Side-chain substitutions in a minibinder against Legionella single-stranded DNA-binding protein

The starting design was an 85-residue minibinder of two helices and three strands, modelled with its sheet against the strands and loops of the single-stranded DNA-binding protein from Legionella. All structures and effects on binding described here were predicted by computation, and none was measured.

Target sequence: MTASLNRVQLIGNLGADPKSIAGKDGQSFVTATLATNESFKQNDEWQTRVEWHQLVLFGKLTKVAEYLKKGSQVYLEGKLRSNQWTDNEGKPRQALSIVVSHIQLLSPPKSADESSNKTAEEHMAQMREMLQPDSEEIPF

Starting design: SNELANAANRAIEKVLKELGVLKKYAIEAYFEFEEDGQEKAAFILRRKASKGKPPKDYAVIIPGMTEEQIYNKAYDIIEAIVKDN

Predicted starting complex, target first:
């Protein structure tokens, strides 16, 4: 039995197109960056703090990444992993990443891709469906 | 733990040295994950930029196995990467 919980849930926008990294043995994985924004008021002026998150996608989630681009708004779930290694020069390295377990496109990028409007409407309808739980939870 | 990652990292460096390309490649990142109940370590191995060639990243994914098996698997993957360049 475990008494630990390691879960992350984020909504944000991708900082760049996801990067698919292939091996010569037919295996691959995907890396991406996600920006989350927090607005706050300081000295009667609105400010924004941006937090950057490193994402890693394995297995069948690499196929979902094919539908994601810079600026895509996504919902994700995953776990935090702190990875440590030694590079070829003998230097210790450390990075924090989110190993994604679920990811869903919420909105396409806001850029001037007119076809994105149709997709955004479909995704908004899909999101409304998700926000109406089947349980006895009280919706807000 | 880091035991798989450390063994795989050592194997990658040893193979690069044996193939005479240690200075041409770098380990850019490492990720550990579990797939179908098996622990795996994923590395981004970068062939460094050279004159007329932009850098290129390759995945090296090593499942949990004996250190001898890790070395053999790393050798096969990296040899194919080196031949690609």
């Amino acid at each position: 039995m475990t008494a630990s919980l390691n879960r992350v849930q984020l909504i944000g926008n991708l900082g760049a197109d996801p990067k698919s990294i292939a091996g010569k043995d037919g295996q691959s994985f995907v890396t991406a960056t996600l920006a989350t924004n927090e607005s706050f008021k300081q000295n009667d002026e609105w400010q924004t703090r941006v937090e950057w998150h490193q994402l890693v996608l394995f297995g069948k989630l690499t196929k979902v990444a094919e539908y994601l681009k810079k600026g895509s708004q996504v919902y994700l779930e995953g776990k935090l992993r702190s990875n440590q290694w030694t590079d070829n020069e003998g230097k210790p390295r450390q990075a924090l990443s989110i190993v994604v377990s679920h990811i869903q496109l919420l909105s396409p990028p806001k850029s001037a891709d007119e076809s994105s409007n149709k997709t955004a409407e479909e995704h908004m309808a899909q999101m409304r469906e998700m926000l109406q739980p089947d349980s006895e939870e009280i919706p807000f | 733990s880091n035991e798989l990652a450390n063994a795989a990292n050592r194997a990658i460096e040893k193979v690069l040295k044996e193939l005479g390309v240690l200075k041409k490649y770098a380990i850019e990142a490492y990720f550990e994950f579990e797939e179908d109940g098996q622990e795996k370590a994923a590395f981004i191995l970068r062939r460094k930029a050279s004159k007329g060639k932009p850098p290129k990243d390759y995945a090296v994914i090593i499942p949990g196995m004996t250190e001898e098996q890790i070395y053999n698997k790393a050798y096969d993957i990296i040899e194919a990467i080196v031949k690609d360049n």

Target residues are always marked as such, and all others belong to the binder. Binder strand 1 ran alongside target N83 to W85, while F31, F33, A42, I44, A59 and I61 covered a largely nonpolar surface around target I21, F29, V56 and F58. Helix 2 lay against the loop carrying target K24 and D25. E32, D57 and D84 formed salt bridges with target R81, K19 and K24, respectively. Each mutant was made from, and compared with, the best design up to that point, called the template.

1. N9T with D84E gave a better predicted binder, which became the template. In helix 1, N9 had hydrogen-bonded to the backbone of target T86, whereas T9 made no lasting contact. In helix 2, E84 kept the packing and salt bridge with target K24. The longer glutamate may have reached that lysine more comfortably, but the contacts did not explain the gain or assign it to either substitution.

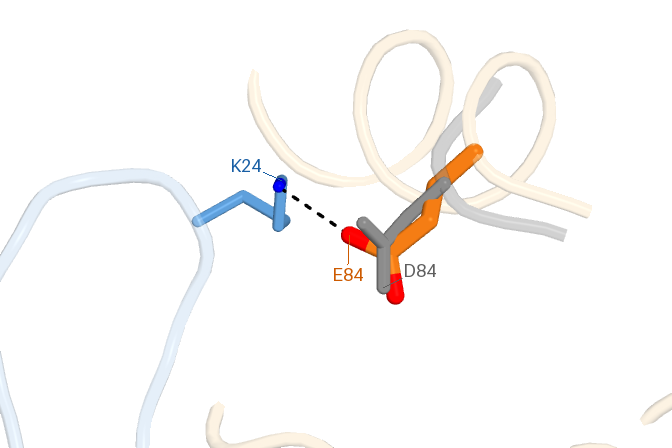
D84E beside target K24, with the old side chain in gray, the new one in orange and the target residue in blue. Only one of the repeated predictions is pictured each time, with dashes for its possible hydrogen bonds; some don't hold up in repeat predictions, and the text doesn't count them.

2. F31Y with F33N, both in strand 1, produced a far poorer predicted binder. F31 had rested against target F29, T31, V56 and S97, and F33 against target F58 and V99. The mutant could not be placed reliably on the target. Putting a small, polar asparagine against nonpolar side chains was a plausible cause, although this pair did not separate the two substitutions.

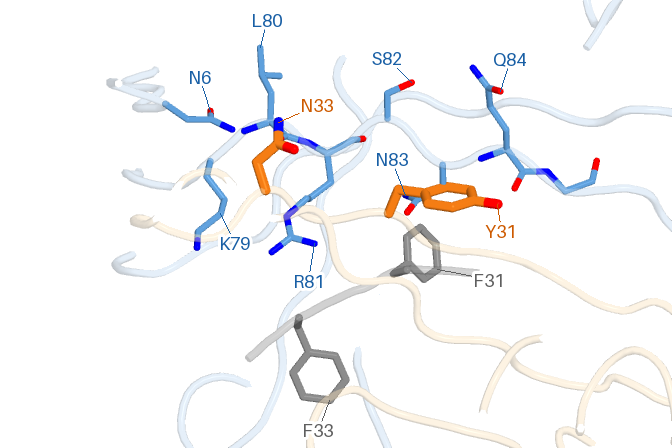
F31Y and F33N overlaid on the template's pose, with target residues including R81, N83 and W85.

3. A59F alone made the design a far poorer predicted binder. A59, in strand 3, had fitted among target I21, A22 and F29, with a backbone-to-backbone hydrogen bond to target A22. No dependable arrangement emerged for the mutant. Where two main chains approached so closely, there was probably no room for a phenyl ring.

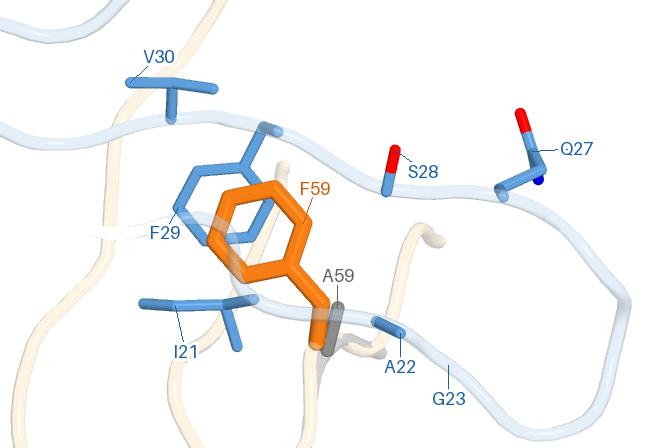
A59F overlaid on the template's pose, near target I21, A22 and F29.

4. The mutant carrying F33L and E39R was a much poorer predicted binder. Its position on the target was uncertain. Leucine removed the aromatic ring that had met target F58 and V99, while arginine reversed the charge of a strand 2 residue that had formed a salt bridge with target R81. Lost packing, charge repulsion or both could have been responsible.

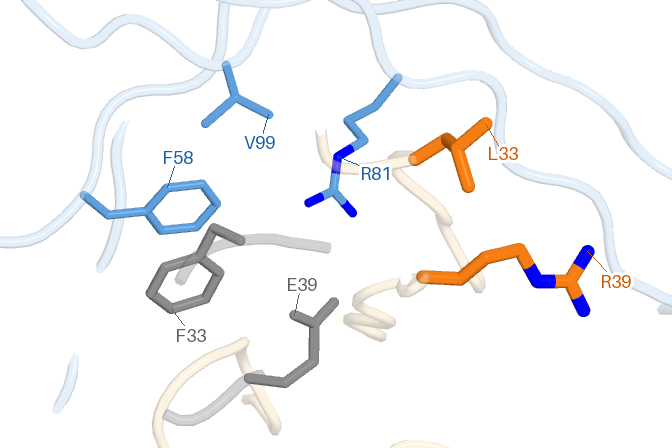
F33L and E39R overlaid on the template's pose, with target F58, R81 and V99.

5. F33Y yielded a better predicted binder and was carried forward. The tyrosine stayed against target F58 but no longer packed against target V99. It preserved the aromatic ring and added a hydroxyl, which may have suited a partly exposed site. No new hydrogen bond appeared, however, so the contacts left the gain unexplained.

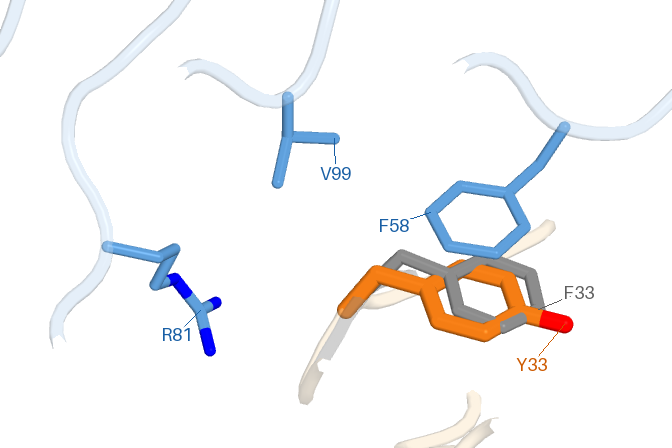
F33Y with target F58, R81 and V99.

6. Combining Y58F and I81Y resulted in a far poorer predicted binder. Y58 in strand 3 and I81 in helix 2 had both leaned on target K24. In the mutant, F58 met target G23 instead, and Y81 had no consistent partner. Backbone hydrogen bonds formed to target R81 and N88, but Y30 lost its contacts with target Q84 and A59 its packing against target A22. The substitutions probably disturbed the fit around the lysine's long aliphatic stem.

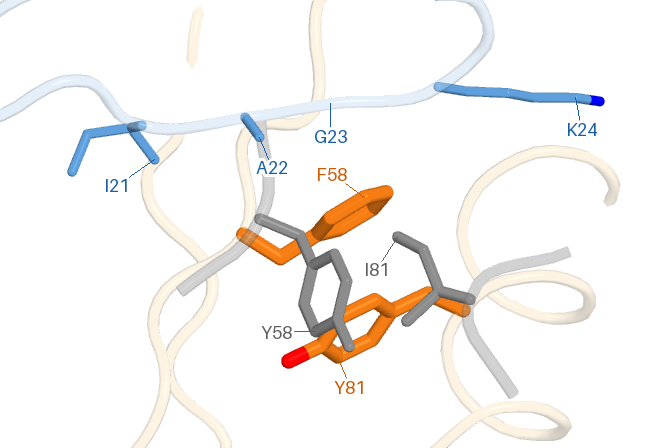
Y58F and I81Y with target I21, A22, G23 and K24.

7. With N2Y and A42L, the design was a much poorer predicted binder. N2 in helix 1 had only grazed target Q84, whereas A42 in strand 2 had sat directly against target F29 and F58. The mutant had no well-defined binding mode. Crowding of those rings by leucine seemed the likelier cause, though it was not tested alone.

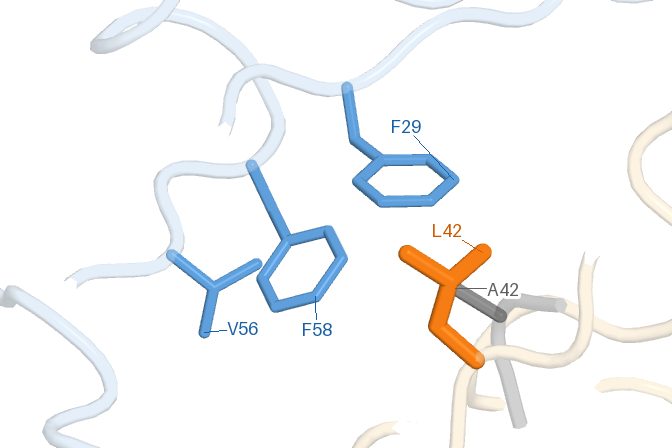
A42L overlaid on the template's pose, with target F29, V56 and F58.

8. The single substitution E32D gave a far poorer predicted binder. In this template, E32 of strand 1 made only marginal contact with target R81, N83 and V99, yet the mutant could not be positioned with confidence. Aspartate keeps the charge but is shorter and less suited to strands. Either property may have mattered, since such light contacts did not account for the loss.

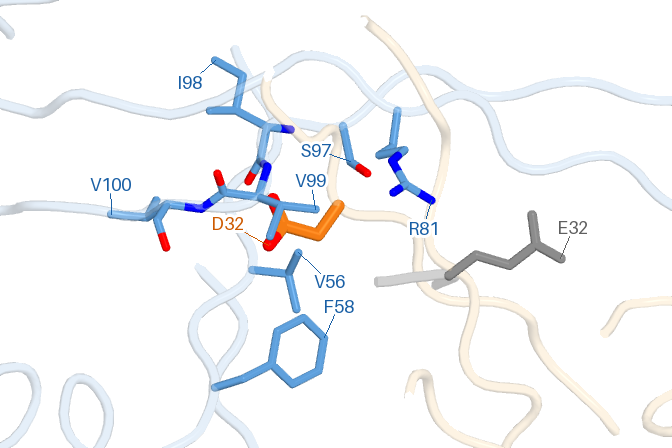
E32D overlaid on the template's pose, with target residues including F58, R81 and V99.

9. E34L together with D57I made a far poorer predicted binder. E34 in strand 1 had scarcely reached target K79, while D57 in strand 3 had formed a salt bridge with target K19. No reliable complex was obtained. Both substitutions exchanged an acid near a target lysine for a hydrophobic group, which presumably weakened the match of charges.

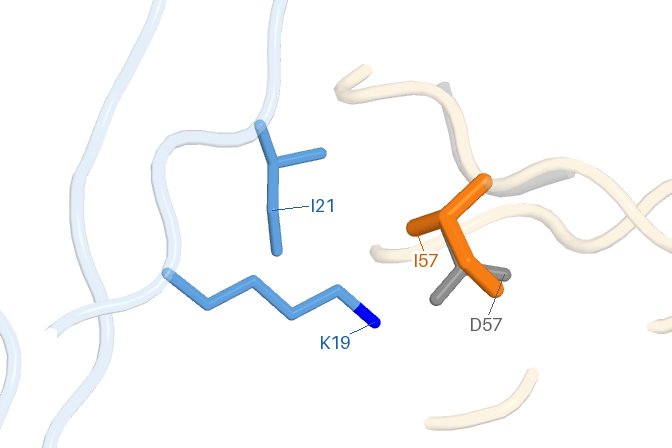
D57I overlaid on the template's pose, with target K19 and I21.

10. F31Y with K40I was neither a better nor a poorer predicted binder, and the template was retained. Y31 kept the contacts with target F29, T31, V56 and S97, while I40 in strand 2 gave up a faint contact with target Q27. Y25 and I27 gained backbone hydrogen bonds to target N88 as Y30 lost hold of target Q84. This tolerance of tyrosine pointed to F33N as the likelier liability in mutant 2.

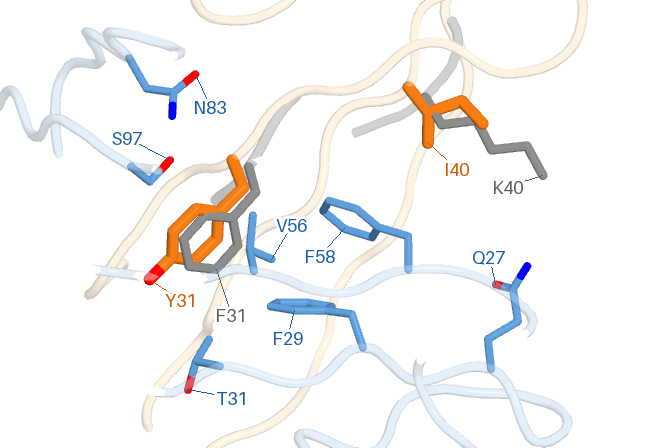
F31Y and K40I with target residues including Q27, F29, T31, V56 and S97.

11. Pairing E35H with A59V led to a much poorer predicted binder. E35 in strand 1 had merely brushed target G59, whereas A59 had been nestled against target I21, A22 and F29. The mutant's placement was unresolved. As with A59F, crowding was a reasonable inference, here from the branched valine, although E35H may have contributed.

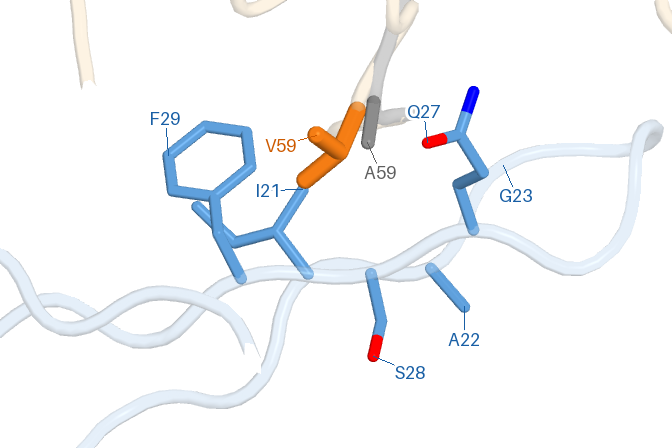
A59V overlaid on the template's pose, near target I21, A22 and F29.

12. The reversion T9N, combined with Y30A, gave a better predicted binder and a new template. N9 regained its hydrogen bond to the backbone of target T86 and also packed against that residue. Y30 in strand 1 had lain along target N83, Q84 and W85, hydrogen-bonding to the first two, whereas A30 touched only target W85. L22 and Y25 gained backbone hydrogen bonds to target N88. Removing the ring may have let this edge settle differently, but neither substitution was isolated.

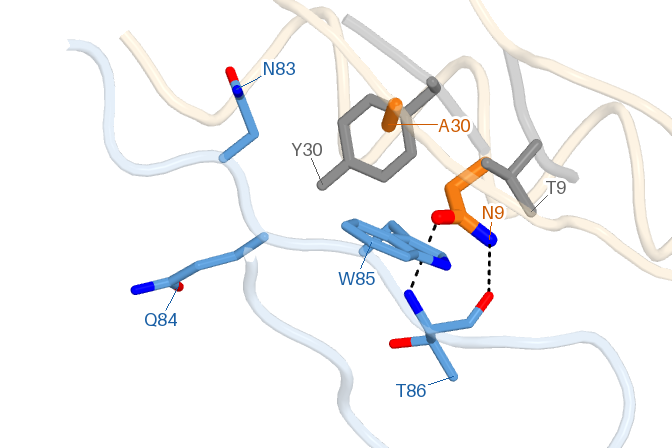
Y30A and T9N with target N83, Q84, W85 and T86.

13. N9W with A26L was a poorer predicted binder. W9 still rested on target T86 but lacked the hydrogen bond, and L26 in strand 1, like the alanine before it, remained peripheral, skimming target D87 and N88. Packing was also lost between A29 and target W85, F31 and target T31, and D57 and target K19. The added bulk may have shifted the binder.

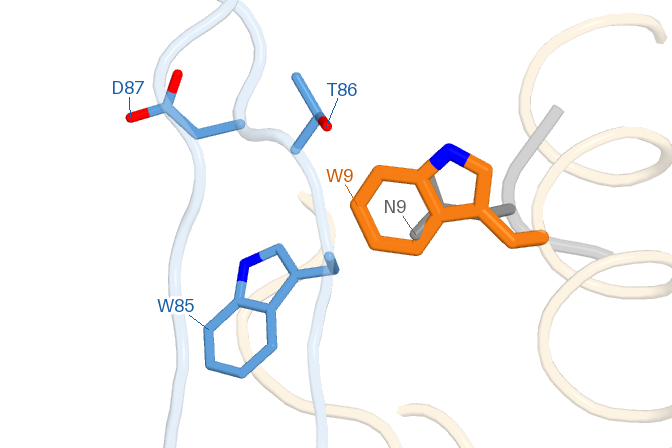
N9W with target W85, T86 and D87.

14. L22I and A59S left predicted binding about the same and were not kept. The loop residue L22 had packed against target N88 and made a backbone hydrogen bond to it, while I22 hardly reached it. S59 preserved the alanine's contacts and added a hydrogen bond to the backbone of target Q27. Serine was apparently small enough for this site, although a gain and a loss could have cancelled.

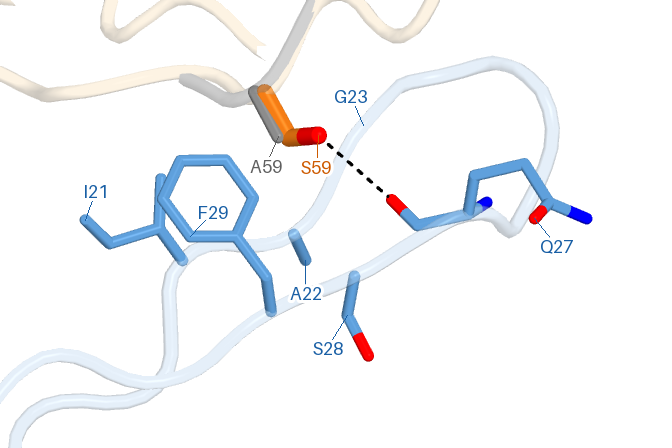
A59S with target residues including I21, A22, Q27 and F29.

15. A29K with F31M produced a far poorer predicted binder. In strand 1, A29 had lain against target W85, and F31 against target F29, T31, V56 and S97. The mutant adopted no trustworthy orientation. Flexible methionine may have been an inadequate replacement for a flat ring, or lysine may have fitted badly beside the tryptophan.

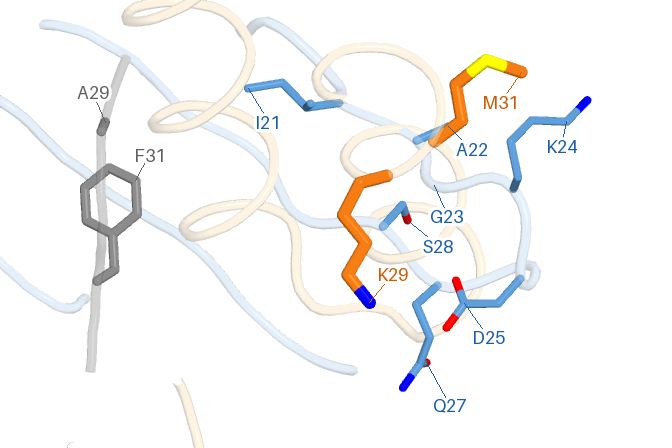
F31M and A29K overlaid on the template's pose, with target residues including I21, K24 and Q27.

16. The L22F and F31Y mutant was a comparable predicted binder, so the template stood. F22 kept both the packing and the backbone hydrogen bond with target N88. Y31 stayed on target F29, V56 and S97, exchanging target T31 for target F58. N9, I27 and A29 lost contacts along the target's W85 to N88 stretch without evident net cost. Position 31 again appeared to accept either aromatic ring.

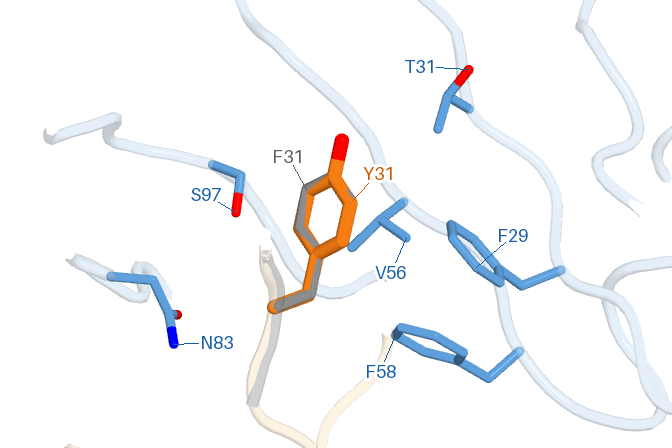
F31Y with target residues including F29, T31, V56, F58 and S97.

17. E13S with Y58W made no appreciable difference to predicted binding, and neither was adopted. Position 13 in helix 1 remained at the fringe of target N88, and W58 lay against target K24 as the tyrosine had. A29 and F31 lost their packing with target W85 and T31, respectively. A larger ring seemed acceptable at position 58, where the lysine contact survived.

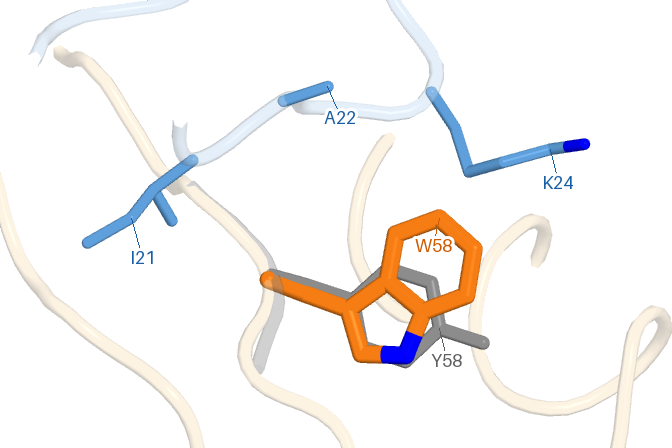
Y58W with target I21, A22 and K24.

18. A26Q with E32P gave a roughly equivalent predicted binder, leaving the template unchanged. Q26 made only glancing contact with target D87, N88 and R93. E32 had formed backbone hydrogen bonds to target R81 and N83 and a salt bridge with the former. P32 packed against both instead, and A30 gained a backbone hydrogen bond to target N83. These contacts may have compensated, which suggested that neither a lost salt bridge nor strand preference alone explained E32D.

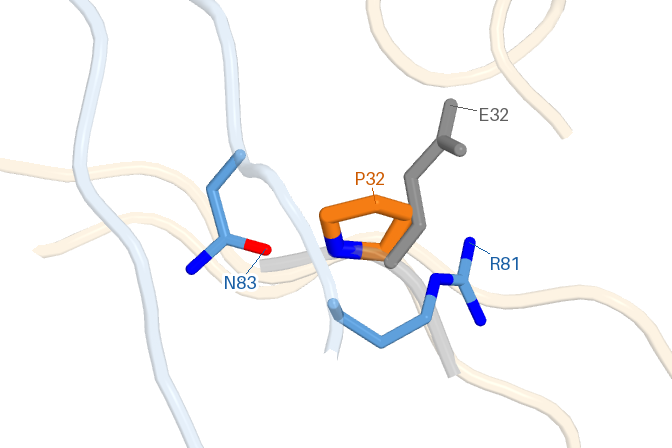
E32P with target R81 and N83.

The best design overall was mutant 12, a far better predicted binder than the starting design, with a confidently modelled interface. It carried Y30A, F33Y and D84E, position 9 having returned to asparagine.

Final design: SNELANAANRAIEKVLKELGVLKKYAIEAAFEYEEDGQEKAAFILRRKASKGKPPKDYAVIIPGMTEEQIYNKAYDIIEAIVKEN

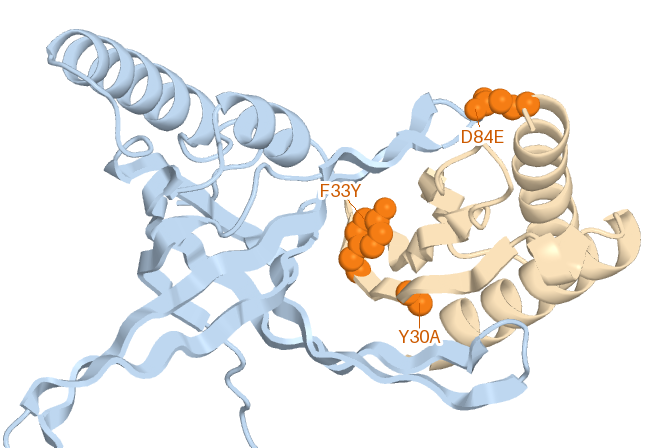
The final complex, with the target in pale blue, the binder in pale orange and the side chains of Y30A, F33Y and D84E as orange spheres.

Taken together, the predictions favored a binder sheet that covered target I21, F29, V56 and F58 with a mixture of aromatic and small side chains, flanked by I44 and I61. Position 31 accepted phenylalanine or tyrosine, and position 33 did best with tyrosine, the only gain traced to a single substitution. Alanine suited position 42, and alanine or serine suited position 59, where the two backbones met.

Around this core, the favored design hydrogen-bonded its strand 1 backbone along target R81 to N88, with alanines at 29 and 30 beside target W85 and asparagine at 9 reaching target T86. Acids at 57 and 84 faced target K19 and K24, and an aromatic residue at 58 joined I81 against the latter lysine. Position 32 accepted glutamate or, alongside A26Q, proline.

The predictions argued most directly against phenylalanine at 59 and aspartate at 32. Less certainly, because the substitutions came in pairs, they also disfavored branched side chains at 42 or 59, loss of the ring at 31 or 33, large aromatics at 9 or 81, and replacement of the acids at 39 and 57 with basic or hydrophobic residues.